Scientist: The target is a bacterial RlpA-like protein double-psi beta-barrel domain-containing protein, possibly just one domain of it: MTKSTLVLATAALFLGASATQSQAQSRSGRAAYNLPSRHMTTAARYEPIGSILKVTNPHTGKTITVRVDGRGPYNGNRILDLSTGSFKALYGSLGRGVGPVKYTVIKRGK

The starting binder is a nanobody of 114 residues: QVQLVESGGGLVQAGGSLRLSCAASGSISSAQLAGWYRQAPGKQRELVAAILFYTEIIYADSVKGRFTLSRDNAKNTVYLQMNSLKPEDTAVYYCNVNLDRDYWGQGTQVTVSS

This is the structural model for those sequences.
Amino acid sequence: MTKSTLVLATAALFLGASATQSQAQSRSGRAAYNLPSRHMTTAARYEPIGSILKVTNPHTGKTITVRVDGRGPYNGNRILDLSTGSFKALYGSLGRGVGPVKYTVIKRGK
Amino acid sequence: QVQLVESGGGLVQAGGSLRLSCAASGSISSAQLAGWYRQAPGKQRELVAAILFYTEIIYADSVKGRFTLSRDNAKNTVYLQMNSLKPEDTAVYYCNVNLDRDYWGQGTQVTVSS
Repeated sequence: MTKSTLVLATAALFLGASATQSQAQSRSGRAAYNLPSRHMTTAARYEPIGSILKVTNPHTGKTITVRVDGRGPYNGNRILDLSTGSFKALYGSLGRGVGPVKYTVIKRGK
Repeated sequence: QVQLVESGGGLVQAGGSLRLSCAASGSISSAQLAGWYRQAPGKQRELVAAILFYTEIIYADSVKGRFTLSRDNAKNTVYLQMNSLKPEDTAVYYCNVNLDRDYWGQGTQVTVSS
């Protein structure tokens, strides 16, 4: 039933645009949760504390904005450790434990 | 579903000003991000300014001090006041609002002549 995701992905291939000089900081991987909080926050493996990320569930297109308030995780292909509020917003519940994720960096922390 | 309609773009001489408006078809008061991106020909879309987490406002370094982002909750509208415009500000400007997903307007052209 889902929308035109595959169609857009196949039709919108402008390779030149993604290969330009300054590549937006984006990453794909998996996200888990560890922090019991309603706040929209995450630990991040690659991004400094204070960074702001736009985080997407690539399977549904759900997208949230989170602030990095911790570092990690450091094992496997997990790149974010979301607050429980953020994980629920992205995946609907905590039941899956770990989910696929993409993010872009809106603002890098220091 | 939220629809976003930009207005206020156009042609302006360097040093001039424009005010962009983005009217939303529904409430944006709960948006975690509301703001503007831009894309110049041959370049990637880049963030210009955003209101984050209701009150925090961030700007791209290239526009700080010249652009001012504001929001009118009663009208569900986001504004970008652009002053001291430069030719390098020439781009299509897109309104962006993040609620449960990313919503984008169709864009408005800003052209700054030297």

Where do they meet?

Colleague: Mainly along the target's strand residues I52, K54, G61 through R67, I106 and K107, with M40 and T60 in nearby loops. Numbering is sequential along each chain rather than by an antibody scheme. All structures and binding effects here are computed, not measured.

Scientist: The first round pairs Q32Y in the binder's CDR1 loop with N98M in CDR3. Q32 hydrogen-bonds to the backbone of target T65. N98 bonds to the backbone of target T63 and T65 and to the T65 side chain, and rests against T63 and I64. What do you predict for target engagement?

Colleague: Probably far weaker engagement. The binder has no reliable placement, so the new contacts are unknown, and this round alone cannot separate the two substitutions.

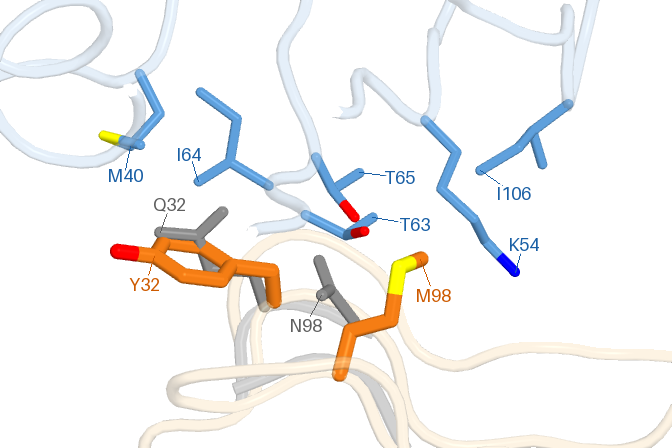
Q32Y and N98M are overlaid on the earlier pose near target M40, I64 and T65, with old side chains gray, new ones orange and target residues blue. The close-ups each come from a single predicted structure, whose polar contacts are dashed; the description keeps to bonds found in a majority of the models.

Scientist: Binder N96, in CDR3, hydrogen-bonds to target K54. Is binding gained or reduced with N96K?

Colleague: Greatly reduced, the prediction says, with no dependable pose. Replacing a lysine's hydrogen-bond partner with another positive charge probably causes repulsion.

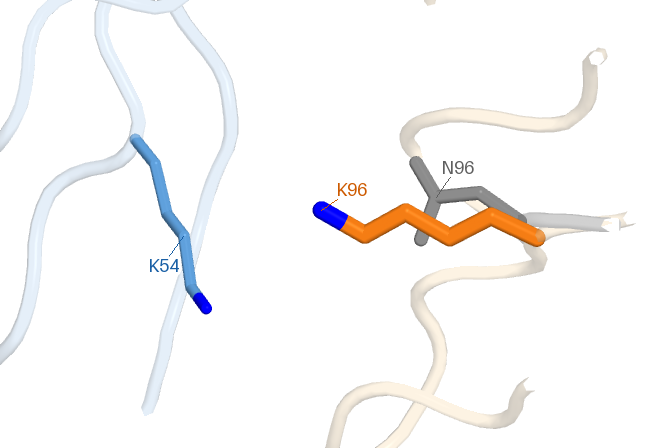
N96K is shown beside target K54.

Scientist: Does N98D alone, changing the asparagine that bonds to target T63 and T65, loosen the binder's hold?

Colleague: Yes, the predicted hold is much weaker, and the pose is uncertain. Aspartate has nearly the shape of asparagine, but its side chain cannot donate hydrogen bonds to backbone carbonyls, and burying its charge is probably costly.

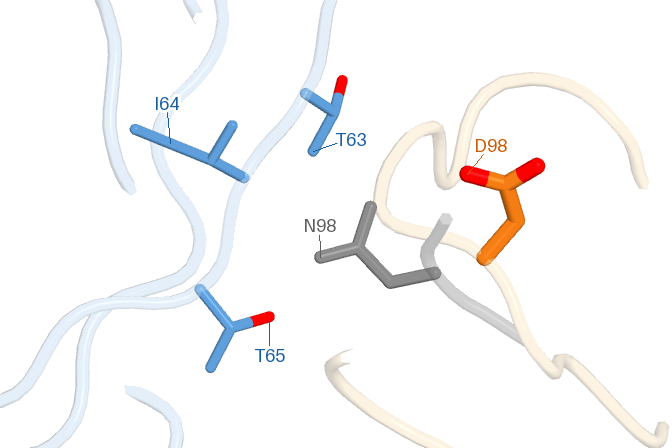
N98D is overlaid on the earlier pose near target T63, I64 and T65.

Scientist: Next come L33K in CDR1, F53Y in CDR2 and N98R. L33 grazes target K54, T65 and I106, F53 lies against target T65, V66 and R67, and N98 has its strand bonds. Does affinity go up or down?

Colleague: Predicted affinity goes far down, and no clear binding mode emerges. Two new positive charges near target K54 may be responsible, though no substitution is isolated.

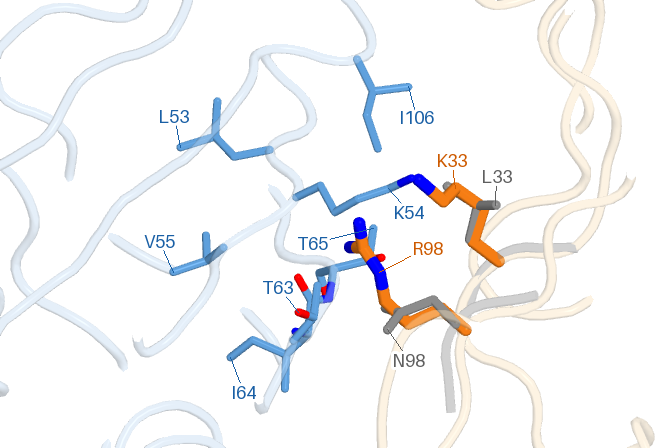
L33K and N98R are overlaid on the earlier pose near target K54, T63, T65 and I106.

Scientist: In CDR3, L99 only brushes target T63, while D102 leans on target K54 and forms a salt bridge with it. Is the binder worse after L99D and D102E?

Colleague: Yes, it is expected to bind far worse, with no trustworthy pose. The longer glutamate might misplace the bridge, or the new aspartate might disturb the loop.

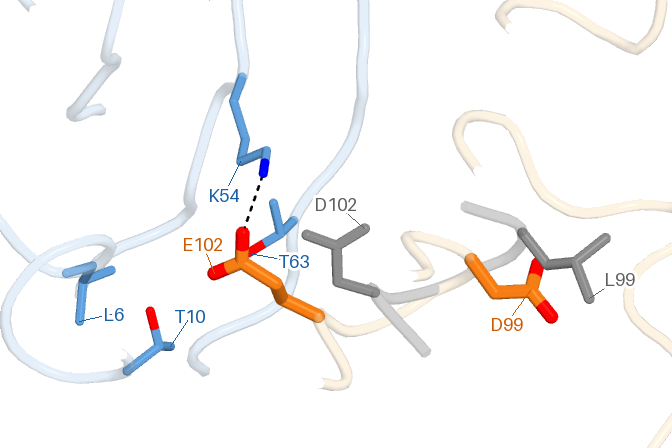
L99D and D102E are shown with target L6, T10, K54 and T63.

Scientist: Predict the consequence of L52Y, I58V and D102Y. In CDR2, L52 touches target I52 and I58 touches target K107, while D102 pairs with target K54.

Colleague: Probably much weaker engagement, without a settled pose. Tyrosine cannot keep the salt bridge, but the CDR2 changes may also matter. The starting design is still the baseline.

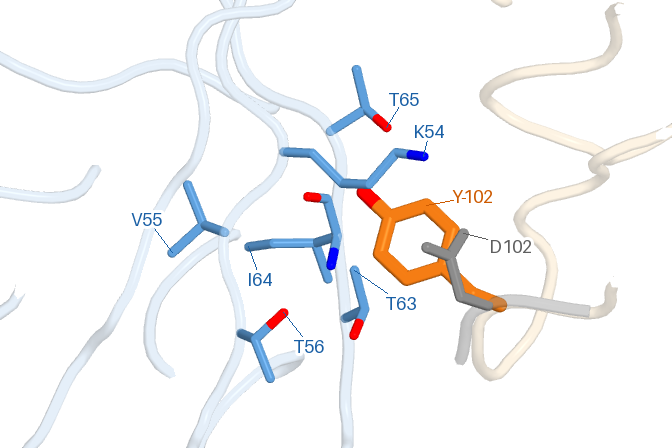
D102Y is overlaid on the earlier pose near target K54, T56 and T63.

Scientist: Is binding gained or reduced with Q32Y alone, replacing the glutamine that bonds to the backbone of target T65?

Colleague: Gained, according to the prediction, and this becomes the baseline. The tyrosine lies against target M40, I64 and T65, so broader packing may outweigh the lost bond. That points to N98M as the likely problem in the first round.

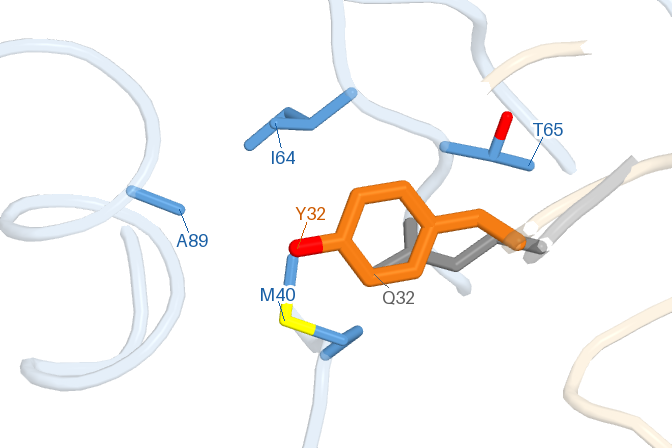
Q32Y is shown with target M40, I64, T65 and A89.

Scientist: Now take S30N, N98V and D100G. S30 in CDR1 has no lasting target contact, N98 bonds to target T63 and T65, and D100 in CDR3 pairs backbone to backbone with T63. Do these reduce the hold?

Colleague: No, the modelled hold becomes firmer, and all three are carried forward. V98 nestles against target K54, T63 and I64, G100 keeps the backbone bond, and N30 remains unengaged. The pose shifts, giving binder Y32 a backbone hydrogen bond with target T65 and bringing binder L33 against target I106. Compact, nonpolar valine may suit this patch, but it cannot be credited alone.

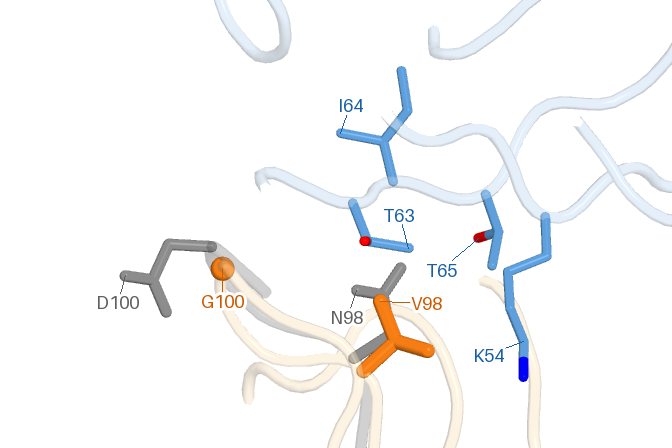
N98V and D100G are shown with target K54, T63, I64 and T65.

Scientist: Which way do N30G, Y54G and V98N push affinity? Binder N30 and CDR2 residue Y54 make no steady contact, while V98 sits against target K54, T63 and I64.

Colleague: Sharply down, as computed. N98 recovers its strand bonds, but binder Y32 loses its bond to target T65, and binder R101 loses one to target T60. The asparagine may fit the shifted pose poorly, or the glycines may make the loops too flexible.

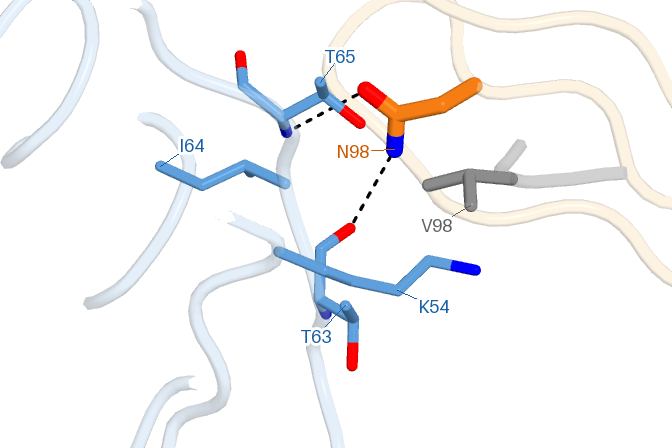
V98N is shown with target K54, T63, I64 and T65.

Scientist: Binder L52 now touches target I52 and I106. R101, in CDR3, bonds to the backbone of target T60 and rests on G61. With L52K and R101Y, is the binder worse than the baseline?

Colleague: Yes, it is predicted to bind far worse and cannot be placed with confidence. A charge between two isoleucines is a plausible cause, though the pair leaves that open.

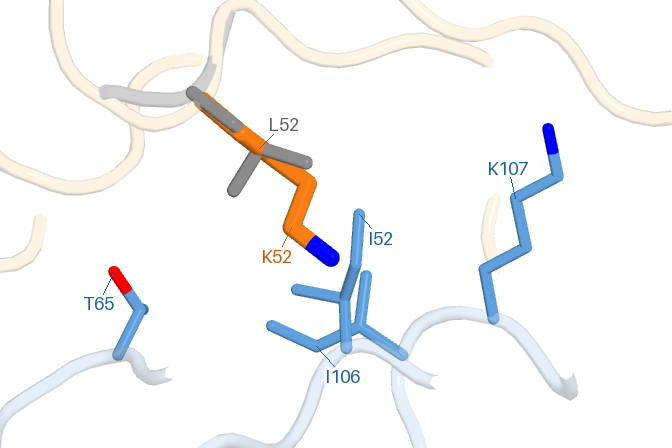
L52K is overlaid on the earlier pose near target I52, I106 and K107.

Scientist: What happens to engagement with V98N, R101K and D102N? V98 touches target K54, T63 and I64, R101 meets target T60 and G61, and D102 bridges to target K54 and touches T63.

Colleague: It is expected to weaken greatly, and the pose is unresolved. Removing both the valine's nonpolar surface and the charge facing target K54 may undermine the grip of CDR3.

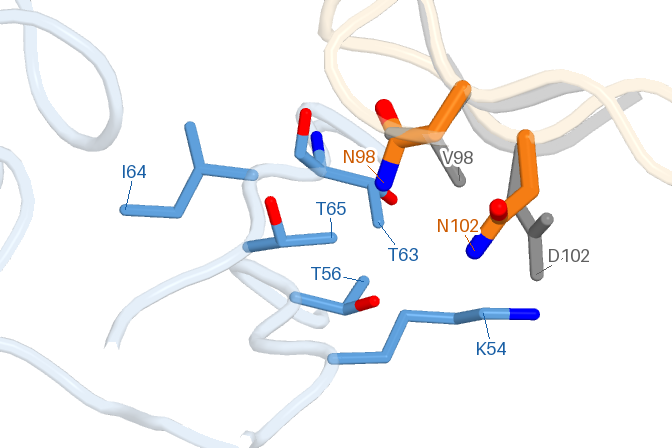
V98N and D102N are overlaid on the earlier pose near target K54, T63 and I64.

Scientist: Is binding gained or reduced with L52P, at the leucine touching target I52 and I106?

Colleague: Heavily reduced in the prediction. Proline makes no steady contact, and the pose shifts. Binder Y54 reaches target M40, but binder F53 leaves target I52, T65 and V66. Proline probably reshapes CDR2, costing its neighbour's packing as well as the leucine's.

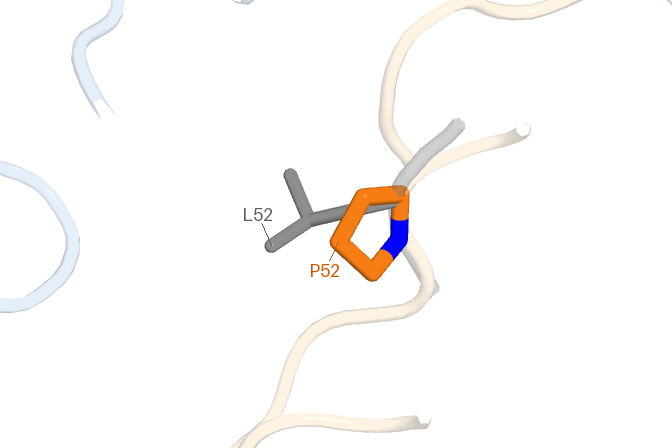
L52P is shown with the old binder laid onto the new pose and no target residue near enough to draw.

Scientist: Does the hold weaken when L52P comes with V98T and G100H? These replace that same leucine, the valine against target K54, T63 and I64, and the glycine bonded to target T63.

Colleague: Yes, the computed hold is far weaker than the baseline's, with no credible pose. Proline alone could account for that, so this says little about threonine or histidine.

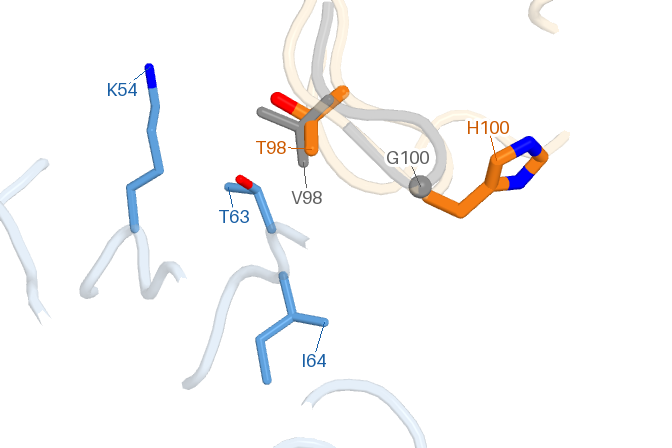
V98T and G100H are overlaid on the earlier pose near target K54, T63 and I64.

Scientist: Binder Y32 covers target M40, I64 and T65 and has a backbone bond with T65. Does Y32V push affinity up or down?

Colleague: Neither, it seems: predicted affinity is about the same, and the baseline keeps tyrosine. Valine touches only target T65, and binder V98 loses contact with target I64. The ring's wider packing appears dispensable, so contacts alone do not explain its earlier advantage over glutamine.

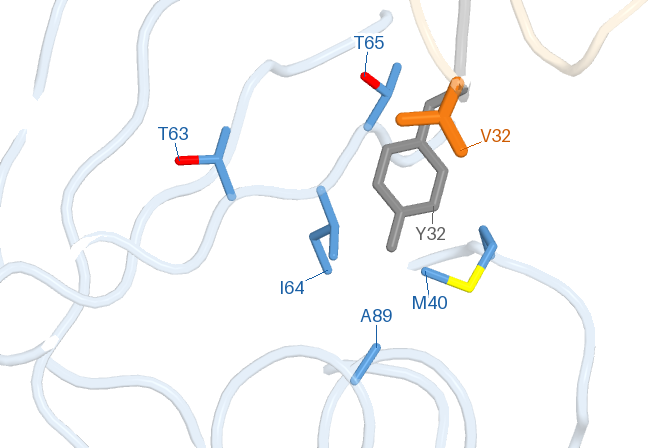
Y32V is shown with target M40, I64 and T65.

Scientist: Is the binder worse after F53G, R101H and D102E? F53 spans target I52, T65, V66 and R67, R101 meets target T60 and G61, and D102 meets target K54 and T63.

Colleague: Yes, modelled binding is far worse. In a shifted pose, H101 keeps the bond to target T60 and touches G61 and K62, and E102 keeps the salt bridge, though not the T63 contact. G53 has no lasting contact, making the missing ring the likeliest cause, although it is not isolated.

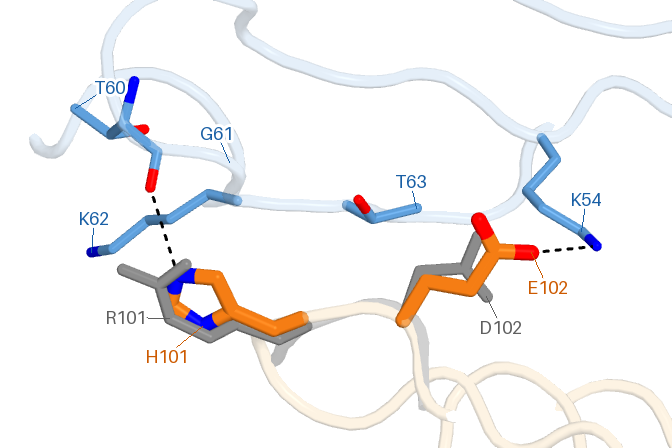
R101H and D102E are shown with target K54, T60, G61 and K62.

Scientist: Predict the effect of Y54K and R101Y on engagement. Binder Y54 has no steady partner, and R101 bonds to target T60 and rests on G61.

Colleague: Probably stronger engagement, and both enter the baseline. Y101 gives up the bond and lies across target G61 and K62, while the binder's new K54 makes no steady contact. The pose shifts, and binder Y32 loses target I64 and T65. A flat ring may suit the backbone that glycine leaves exposed, but either substitution could contribute. This also makes L52K the likelier culprit in its earlier pairing with R101Y.

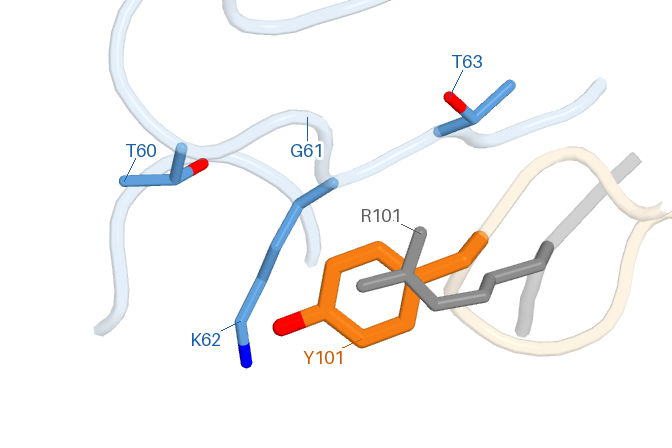
R101Y is shown with target T60, G61, K62 and T63.

Scientist: Is binding gained or reduced with N96I, G100D and Y101F? N96 bonds to target K54, G100 bonds to the backbone of target T63, and Y101 covers target G61 and K62.

Colleague: Greatly reduced by prediction, with no reliable pose. Isoleucine cannot hydrogen-bond to target K54, an explanation consistent with N96K, though the other substitutions may share the blame.

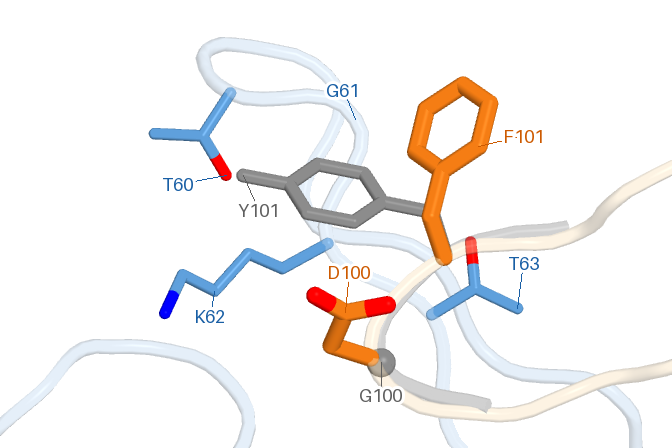
G100D and Y101F are overlaid on the earlier pose near target G61, K62 and T63.

Scientist: Which design comes out best overall?

Colleague: The one carrying S30N, Q32Y, Y54K, N98V, D100G and R101Y. It has a confidently modelled interface and is predicted to bind far better than the start: QVQLVESGGGLVQAGGSLRLSCAASGSISNAYLAGWYRQAPGKQRELVAAILFKTEIIYADSVKGRFTLSRDNAKNTVYLQMNSLKPEDTAVYYCNVVLGYDYWGQGTQVTVSS

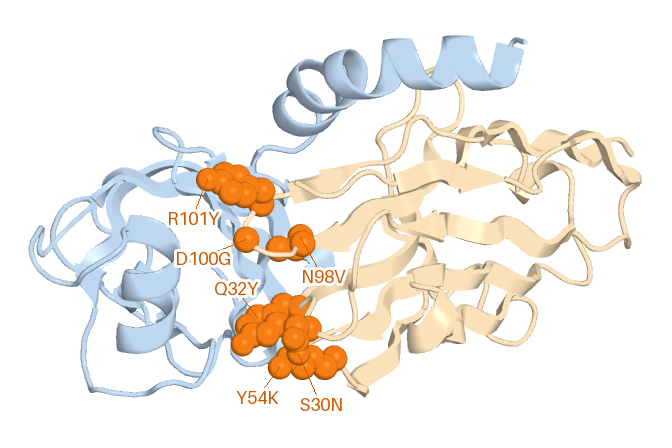
The whole final complex is shown with the target pale blue, the binder pale orange and side chains that differ from the start as orange spheres.

Scientist: So what does this target want from a binder?

Colleague: The predictions favor hydrophobic packing from CDR2, with binder L52 against target I52 and I106, and binder F53 across target I52 and T65 through R67. Alongside them, binder E56 forms a salt bridge with target R67, and binder L33 and I58 touch target I106 and K107, respectively.

In CDR3, they favor offering target K54 a hydrogen-bond acceptor at binder position 96 and a negative charge at 102. The best combination also has a compact valine at 98, a glycine at 100 pairing with the backbone of target T63, and a tyrosine at 101 over target G61 and K62, though each arrives with other substitutions. At binder position 32, tyrosine is favored over glutamine, and valine does about as well where tried.

They argue against a positive charge facing target K54, aspartate or probably a long side chain at binder position 98, and proline at 52. Less directly, they also warn against putting a charge at binder position 52, removing the ring at 53 or neutralizing 102.